Scientist: What surface does this nanobody cover?

Colleague: A mostly helical face of an Actinomycetes carrier domain-containing protein, where hydrophobic side chains lie beside acidic ones. The structures and binding effects here are a model's predictions, plausible but unmeasured.

Scientist: The target sequence is: MTDRETLAGRQTPAGRETPAGDALDERFVELLRGVLPAAKRAEPITPDLDLKAAGLDSMATIELLLRLENAYRVTLPDSALNGRTFATPAAVWSAVEEQREA

The starting nanobody is: EVQLVESGGGLVQPGGSLRLSCAASGFTFSDFKFGWVRQAPGKGLEWIGRIDNGGSTSYNPSLKSLVTISRDNSKNTLYLQMNSLRAEDTATYYCATASEDEETDRGTIYWGQGTTVTVSS

Numbering each chain sequentially, what does K33D do? The binder's Lys33, in CDR1, forms a salt bridge with target Asp57 and touches Met59.

Colleague: The mutant is superior by the score and becomes the parent. The pose shifts, bringing binder Ala98 against Met59, while binder Arg50 loses its salt bridge to target Glu63. Asp33 sits near the like-charged Asp57, so the contacts don't readily explain the gain.

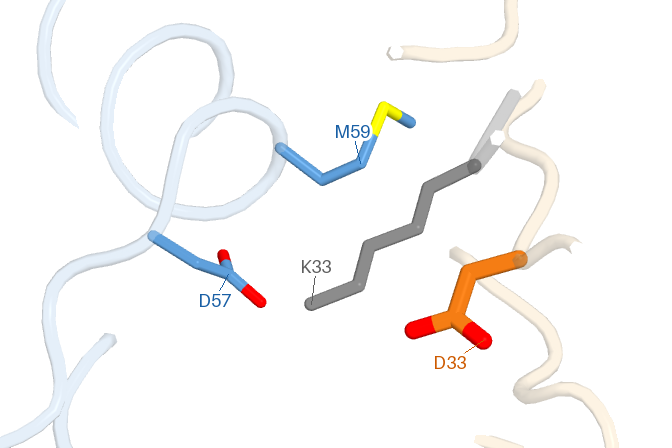
K33D beside target Asp57 and Met59, with the old side chain gray, the new one orange and target residues blue. Here and below, any dashes link polar atoms that lie close in one sampled model; a bond that most other predictions lack is treated as absent in the text.

Scientist: And R50F/G107Y? Arg50 in CDR2 pairs with target Asp57 and contacts Met59; Gly107 in CDR3 grazes target Ser58.

Colleague: It is inferior by the score. In a shifted pose, Phe50 meets target Met59, Ile62 and Glu63, and Tyr107 reaches Thr61, Leu81 and Asn82. Losing the Asp57 salt bridge may outweigh that packing.

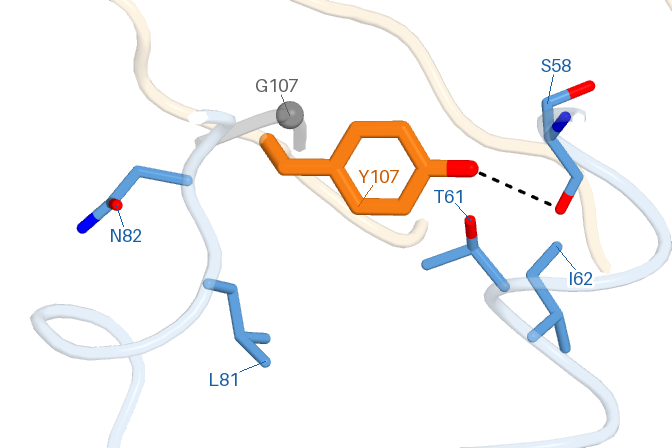
G107Y near target Thr61, Leu81 and Asn82, with the old binder overlaid on the new pose.

Scientist: What about E100M/I109M in CDR3? Glu100 hydrogen-bonds to target Ser58, and Ile109 rests against Ser58 and Ile62.

Colleague: That is far inferior by the score, with no reliable placement on the target. Methionine cannot reproduce the carboxylate's hydrogen bonds, though either mutation could be responsible.

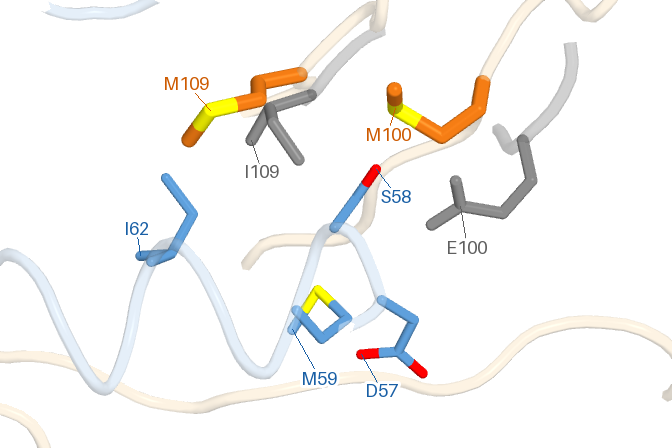
E100M/I109M overlaid on the earlier pose, near target Ser58 and Ile62.

Scientist: Suppose R50N alone replaces the arginine that meets target Asp57 and Met59?

Colleague: By the score it is far inferior, and the binding mode becomes uncertain. Asparagine is short and neutral, so it probably cannot replace arginine's reach and charge.

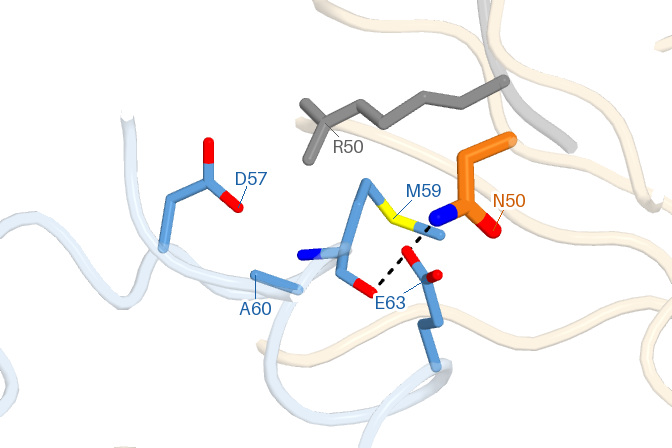
R50N near target Asp57, Met59 and Glu63.

Scientist: How does T97P/A98V fare? In CDR3, Thr97 skims target Met59 and Ala98 lies against it.

Colleague: It is far inferior by the score, and no convincing complex emerges. Proline may distort the loop's base, or valine may crowd Met59.

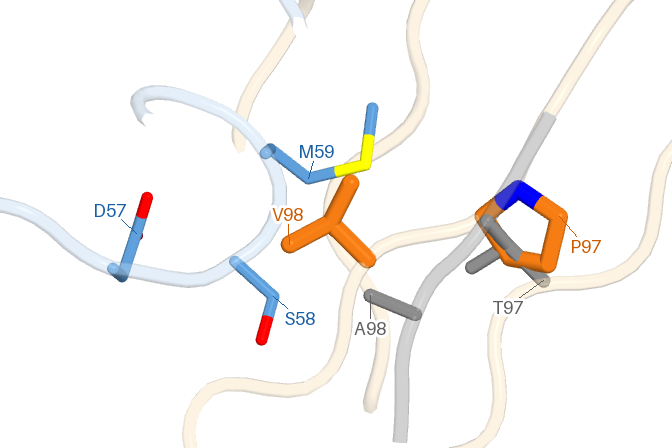
T97P/A98V overlaid on the earlier pose, near target Ser58 and Met59.

Scientist: And F34M/S99D? Phe34 in CDR1 hardly reaches target Met59, and Ser99 in CDR3 has no stable contact in this parent.

Colleague: This one is superior by the score, and both mutations carry forward. Neither residue gains a contact, and framework Leu45 loses its backbone hydrogen bond to target Asn70, so the interface leaves the gain unexplained.

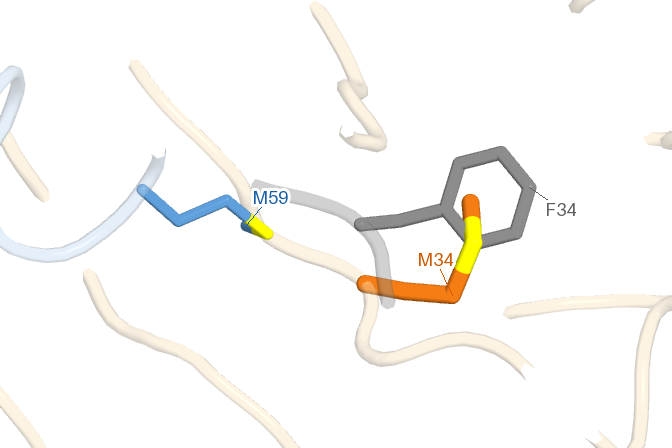
F34M beside target Met59.

Scientist: What of E100T/D101E? Binder Glu100 hydrogen-bonds to target Ser58 near Asp57, while its neighbor Asp101 makes no lasting contact.

Colleague: The pair is far inferior by the score. The pose moves, Thr100 only brushes Ser58, and Glu101 remains unengaged. Threonine may be too short to keep glutamate's polar contacts.

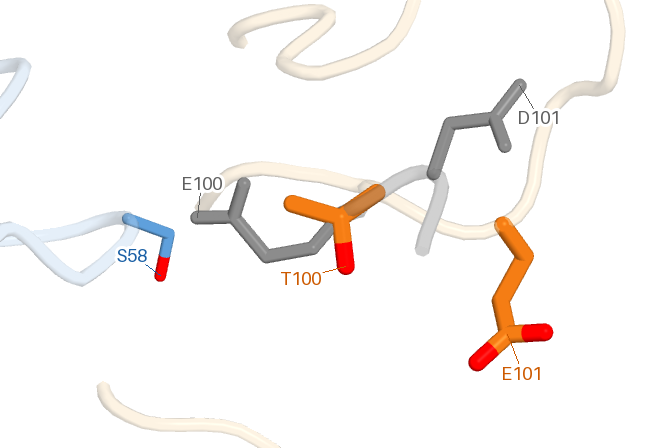
E100T/D101E near target Ser58, with the old binder overlaid on the new pose.

Scientist: What happens with G35S/G107F? Gly35 in CDR1 and Gly107 lightly touch target Met59 and Ser58, respectively.

Colleague: By the score, the mutant is far inferior. Phe107 covers target Thr61, Leu81 and Asn82, but the pose shifts and framework Trp47 loses its hydrogen bond to target Glu63. Ser35 adds no contact and might crowd its binder neighbors.

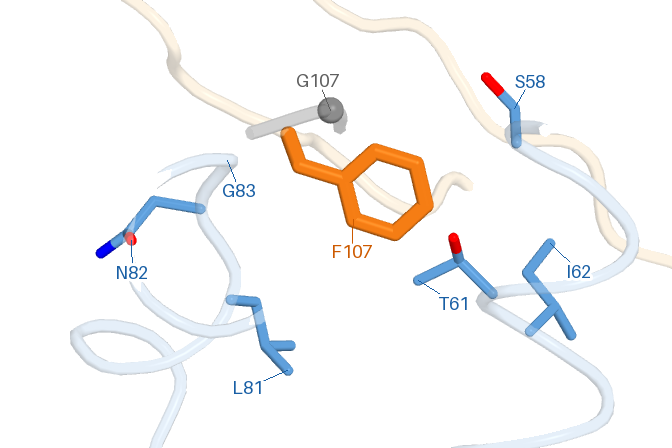
G107F near target Thr61, Leu81 and Asn82, with the old binder overlaid on the new pose.

Scientist: And G107Y/I109L, changing that glycine near target Ser58 and the isoleucine against Ser58 and Ile62?

Colleague: It is inferior by the score. The binder repositions, with Tyr107 spreading from target Ser58 to Gly83 and bonding to Leu81's backbone, and Leu109 touching Ile62 and Leu81. The ring's bulk or leucine's different branching may fit poorly despite the broader contact.

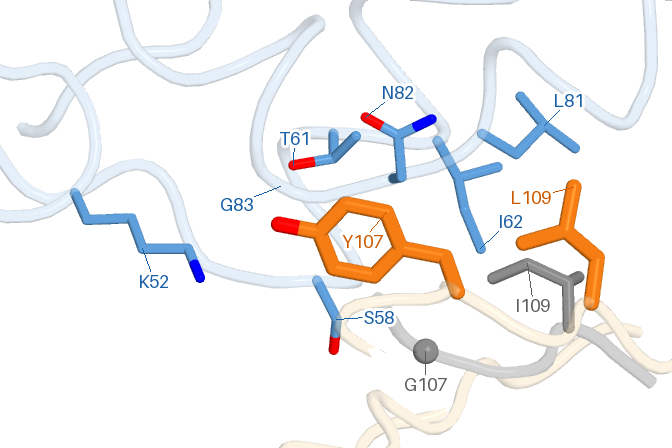
G107Y/I109L near target Thr61, Ile62 and Leu81, with the old binder overlaid on the new pose.

Scientist: D33G removes the binder's negative charge beside target Asp57. What follows?

Colleague: The mutant is far inferior by the score and cannot be placed with confidence. Any relief from repulsion is apparently outweighed, perhaps because glycine loosens CDR1.

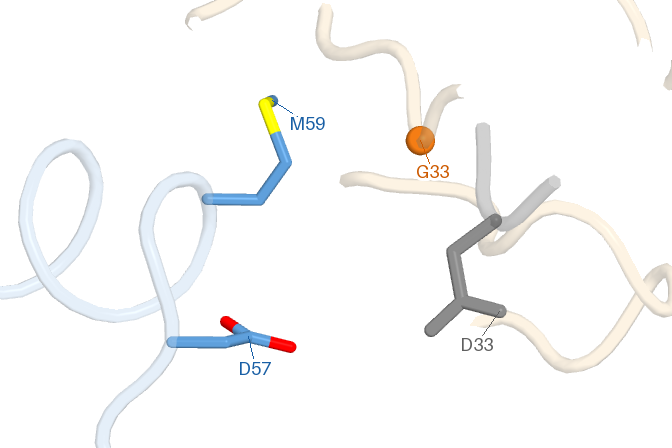
D33G beside target Asp57 and Met59.

Scientist: How about M34F/G107L? Binder Met34 and Gly107 have only glancing contacts, with target Met59 and Ser58.

Colleague: It is superior by the score and becomes the parent. Restored Phe34 stays marginal, while Leu107 nestles against target Thr61 and Leu81, bonding backbone to backbone with Leu81. In the shifted pose, binder Val37 meets target Leu66 and Leu45 regains Asn70. Leucine plausibly suits this partly nonpolar patch, though its contribution isn't isolated here.

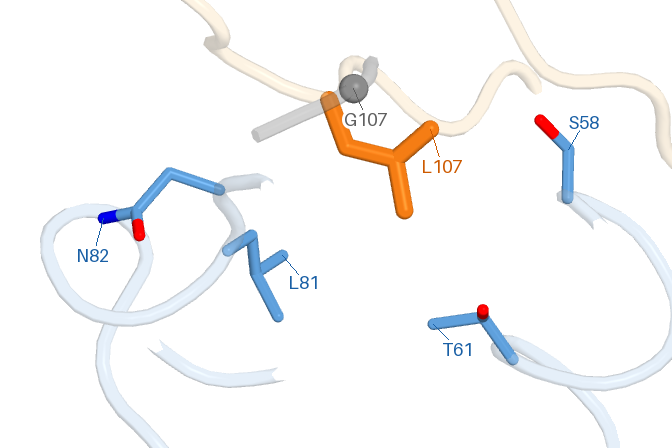
G107L near target Thr61 and Leu81, with the old binder overlaid on the new pose.

Scientist: And F34W/T97I? Binder Phe34 and Thr97 both skim target Met59, and Thr97 also Ile62.

Colleague: That is far inferior by the score. Both contacts stay faint, while binder Ala98 gains target Ser58 and Ile62. This doesn't explain the drop; strain within the nanobody might.

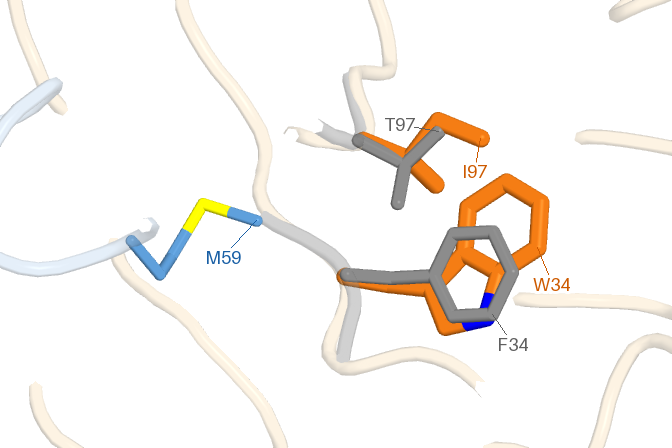
F34W/T97I beside target Met59.

Scientist: What does L107T do, where the binder's leucine lies against target Thr61 and Leu81?

Colleague: It is inferior by the score. Thr107 keeps the backbone hydrogen bond to Leu81 but loses the packing, suggesting that leucine's hydrophobic side chain itself contributes.

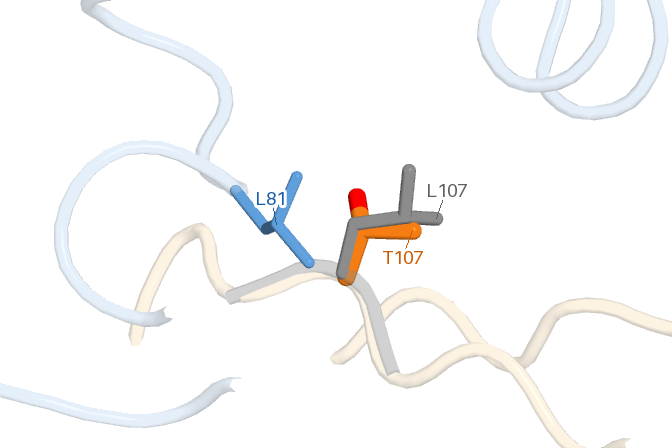
L107T beside target Leu81, with the old binder overlaid on the new pose.

Scientist: And G35R/L107Y, replacing that same leucine and the glycine that grazes target Met59?

Colleague: The mutant is far inferior by the score, with no dependable pose. Earlier Tyr107 mutants still dock, so I suspect there is no room for Arg35.

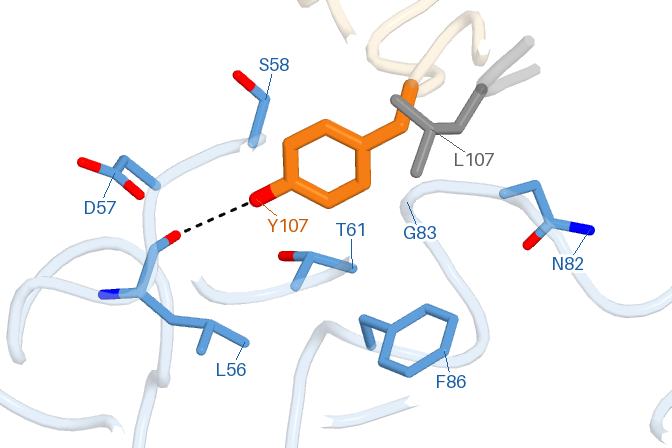
L107Y near target Ser58, Thr61 and Asn82.

Scientist: What about I109V? Binder Ile109 now contacts target Ile62.

Colleague: By the score it is inferior. Val109 still touches Ile62, but with one carbon fewer it probably fills the space less well.

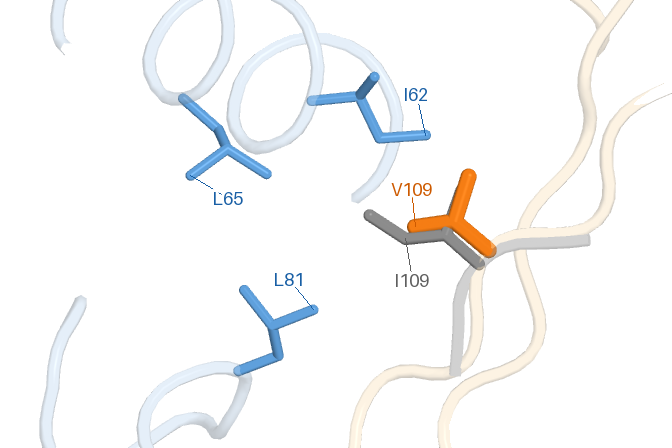
I109V near target Ile62, Leu65 and Leu81.

Scientist: And D33N/E100Q? In this parent, Asp33 touches target Met59 near Asp57, and Glu100 forms a salt bridge with target Lys52.

Colleague: Swapping both acids for amides is far inferior by the score. Asn33 keeps Met59 and avoids the like charge, but Gln100 loses Lys52 and merely brushes target Gly83. The missing salt bridge is a likely cause, though the mutations aren't separated.

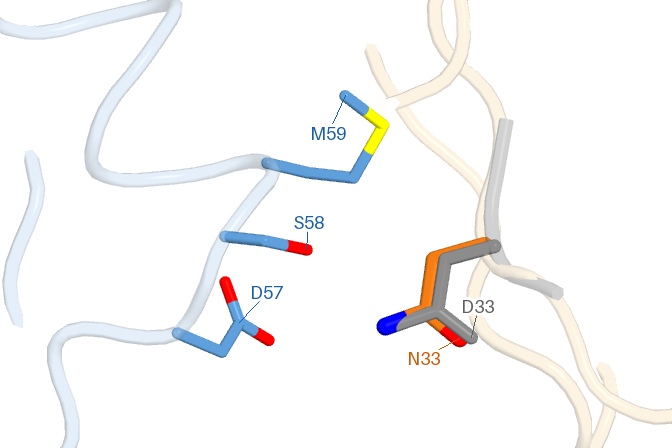
D33N near target Asp57, Ser58 and Met59.

Scientist: How does T97I/R106P do? Thr97 lightly touches target Met59 and Ile62, as CDR3's Arg106 does Leu81 and Asn82.

Colleague: It is inferior by the score. Ile97 stays peripheral, Pro106 has no stable contact, and binder Asp105 loses its packing and backbone-to-backbone bond with target Gly83. Proline may bend this stretch away from the target's loop.

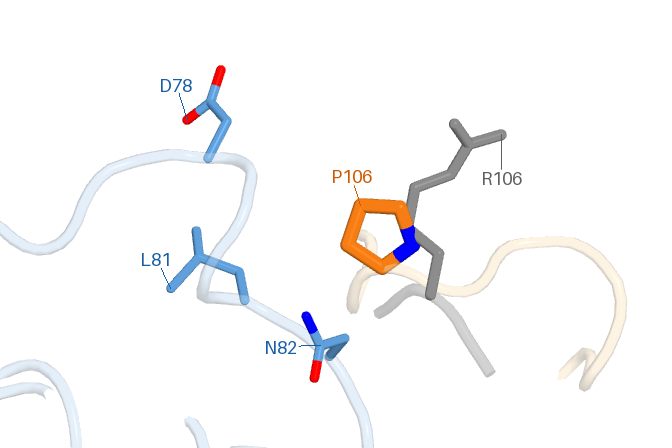
R106P near target Asp78, Leu81 and Asn82.

Scientist: And F34Y/T97W, at two binder positions on the fringe of target Met59?

Colleague: The pair is inferior by the score. Neither ring does more than graze Met59, which binder Asp33 stops touching, although Ala98 gains target Ile62. The added bulk may simply disturb its neighbors.

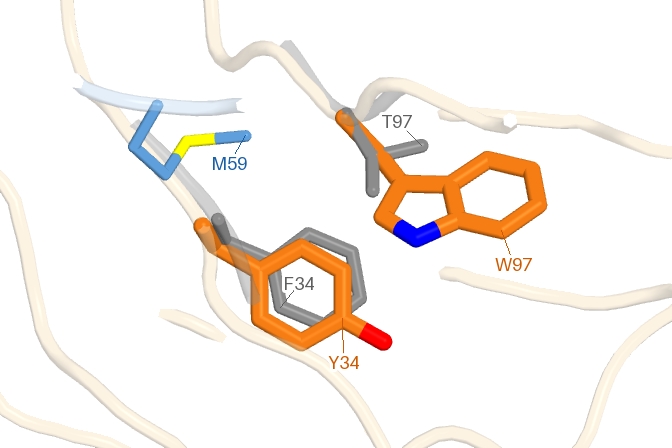
F34Y/T97W beside target Met59.

Scientist: What of R50I/R106G? Binder Arg50 holds target Asp57 and Met59, while Arg106 skims Leu81 and Asn82.

Colleague: By the score, it is far inferior. Ile50 keeps Met59 without the salt bridge, and Gly106 remains marginal. Binder Trp47 loses its packing with target Met59 and Ile62 and its hydrogen bond to Glu63, so Arg50 may also help seat that ring.

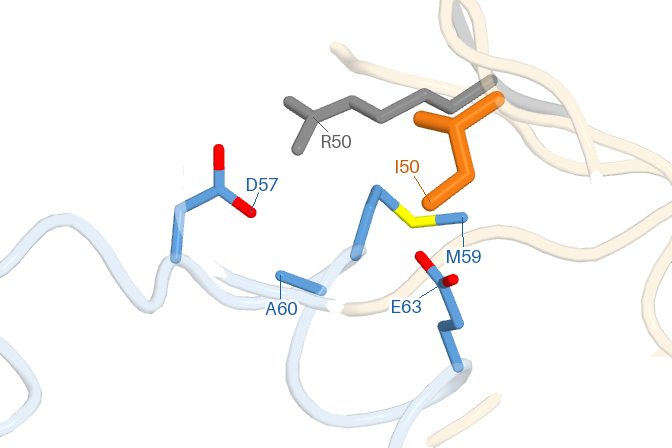
R50I near target Asp57, Met59 and Glu63.

Scientist: Which design comes out best overall?

Colleague: The one carrying K33D/S99D/G107L. It is far superior to the start by the score, with a confidently predicted interface. Its sequence is: EVQLVESGGGLVQPGGSLRLSCAASGFTFSDFDFGWVRQAPGKGLEWIGRIDNGGSTSYNPSLKSLVTISRDNSKNTLYLQMNSLRAEDTATYYCATADEDEETDRLTIYWGQGTTVTVSS

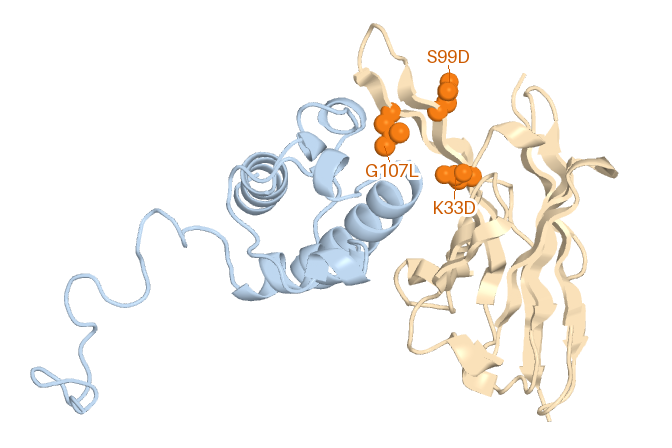
The final complex, with the target pale blue, the binder pale orange and side chains that differ from the start as orange spheres.

Scientist: So what does this target want from a binder?

Colleague: The predictions favor hydrophobic cover for its helical face: binder Trp47 over Met59 and Ile62, Val37 and Leu45 over Leu66, and Ile109 against Ile62. Binder Leu107 extends that cover to target Thr61 and Leu81, while binder Asp105 hydrogen-bonds to the target backbone at Gly83 and Arg84. Long, oppositely charged side chains complete the interface, with binder Arg50 facing Asp57 and Glu100 facing Lys52. Aspartate is preferred to lysine or glycine at binder position 33, despite the nearby acid.

They disfavor replacing Arg50 or shrinking Leu107 or Ile109. On the less direct evidence of paired mutations, they also disfavor replacing Glu100, enlarging binder Phe34, Gly35 or Thr97, and placing proline at 97 or 106 or an aromatic ring at 107, even when that ring touches more of the target.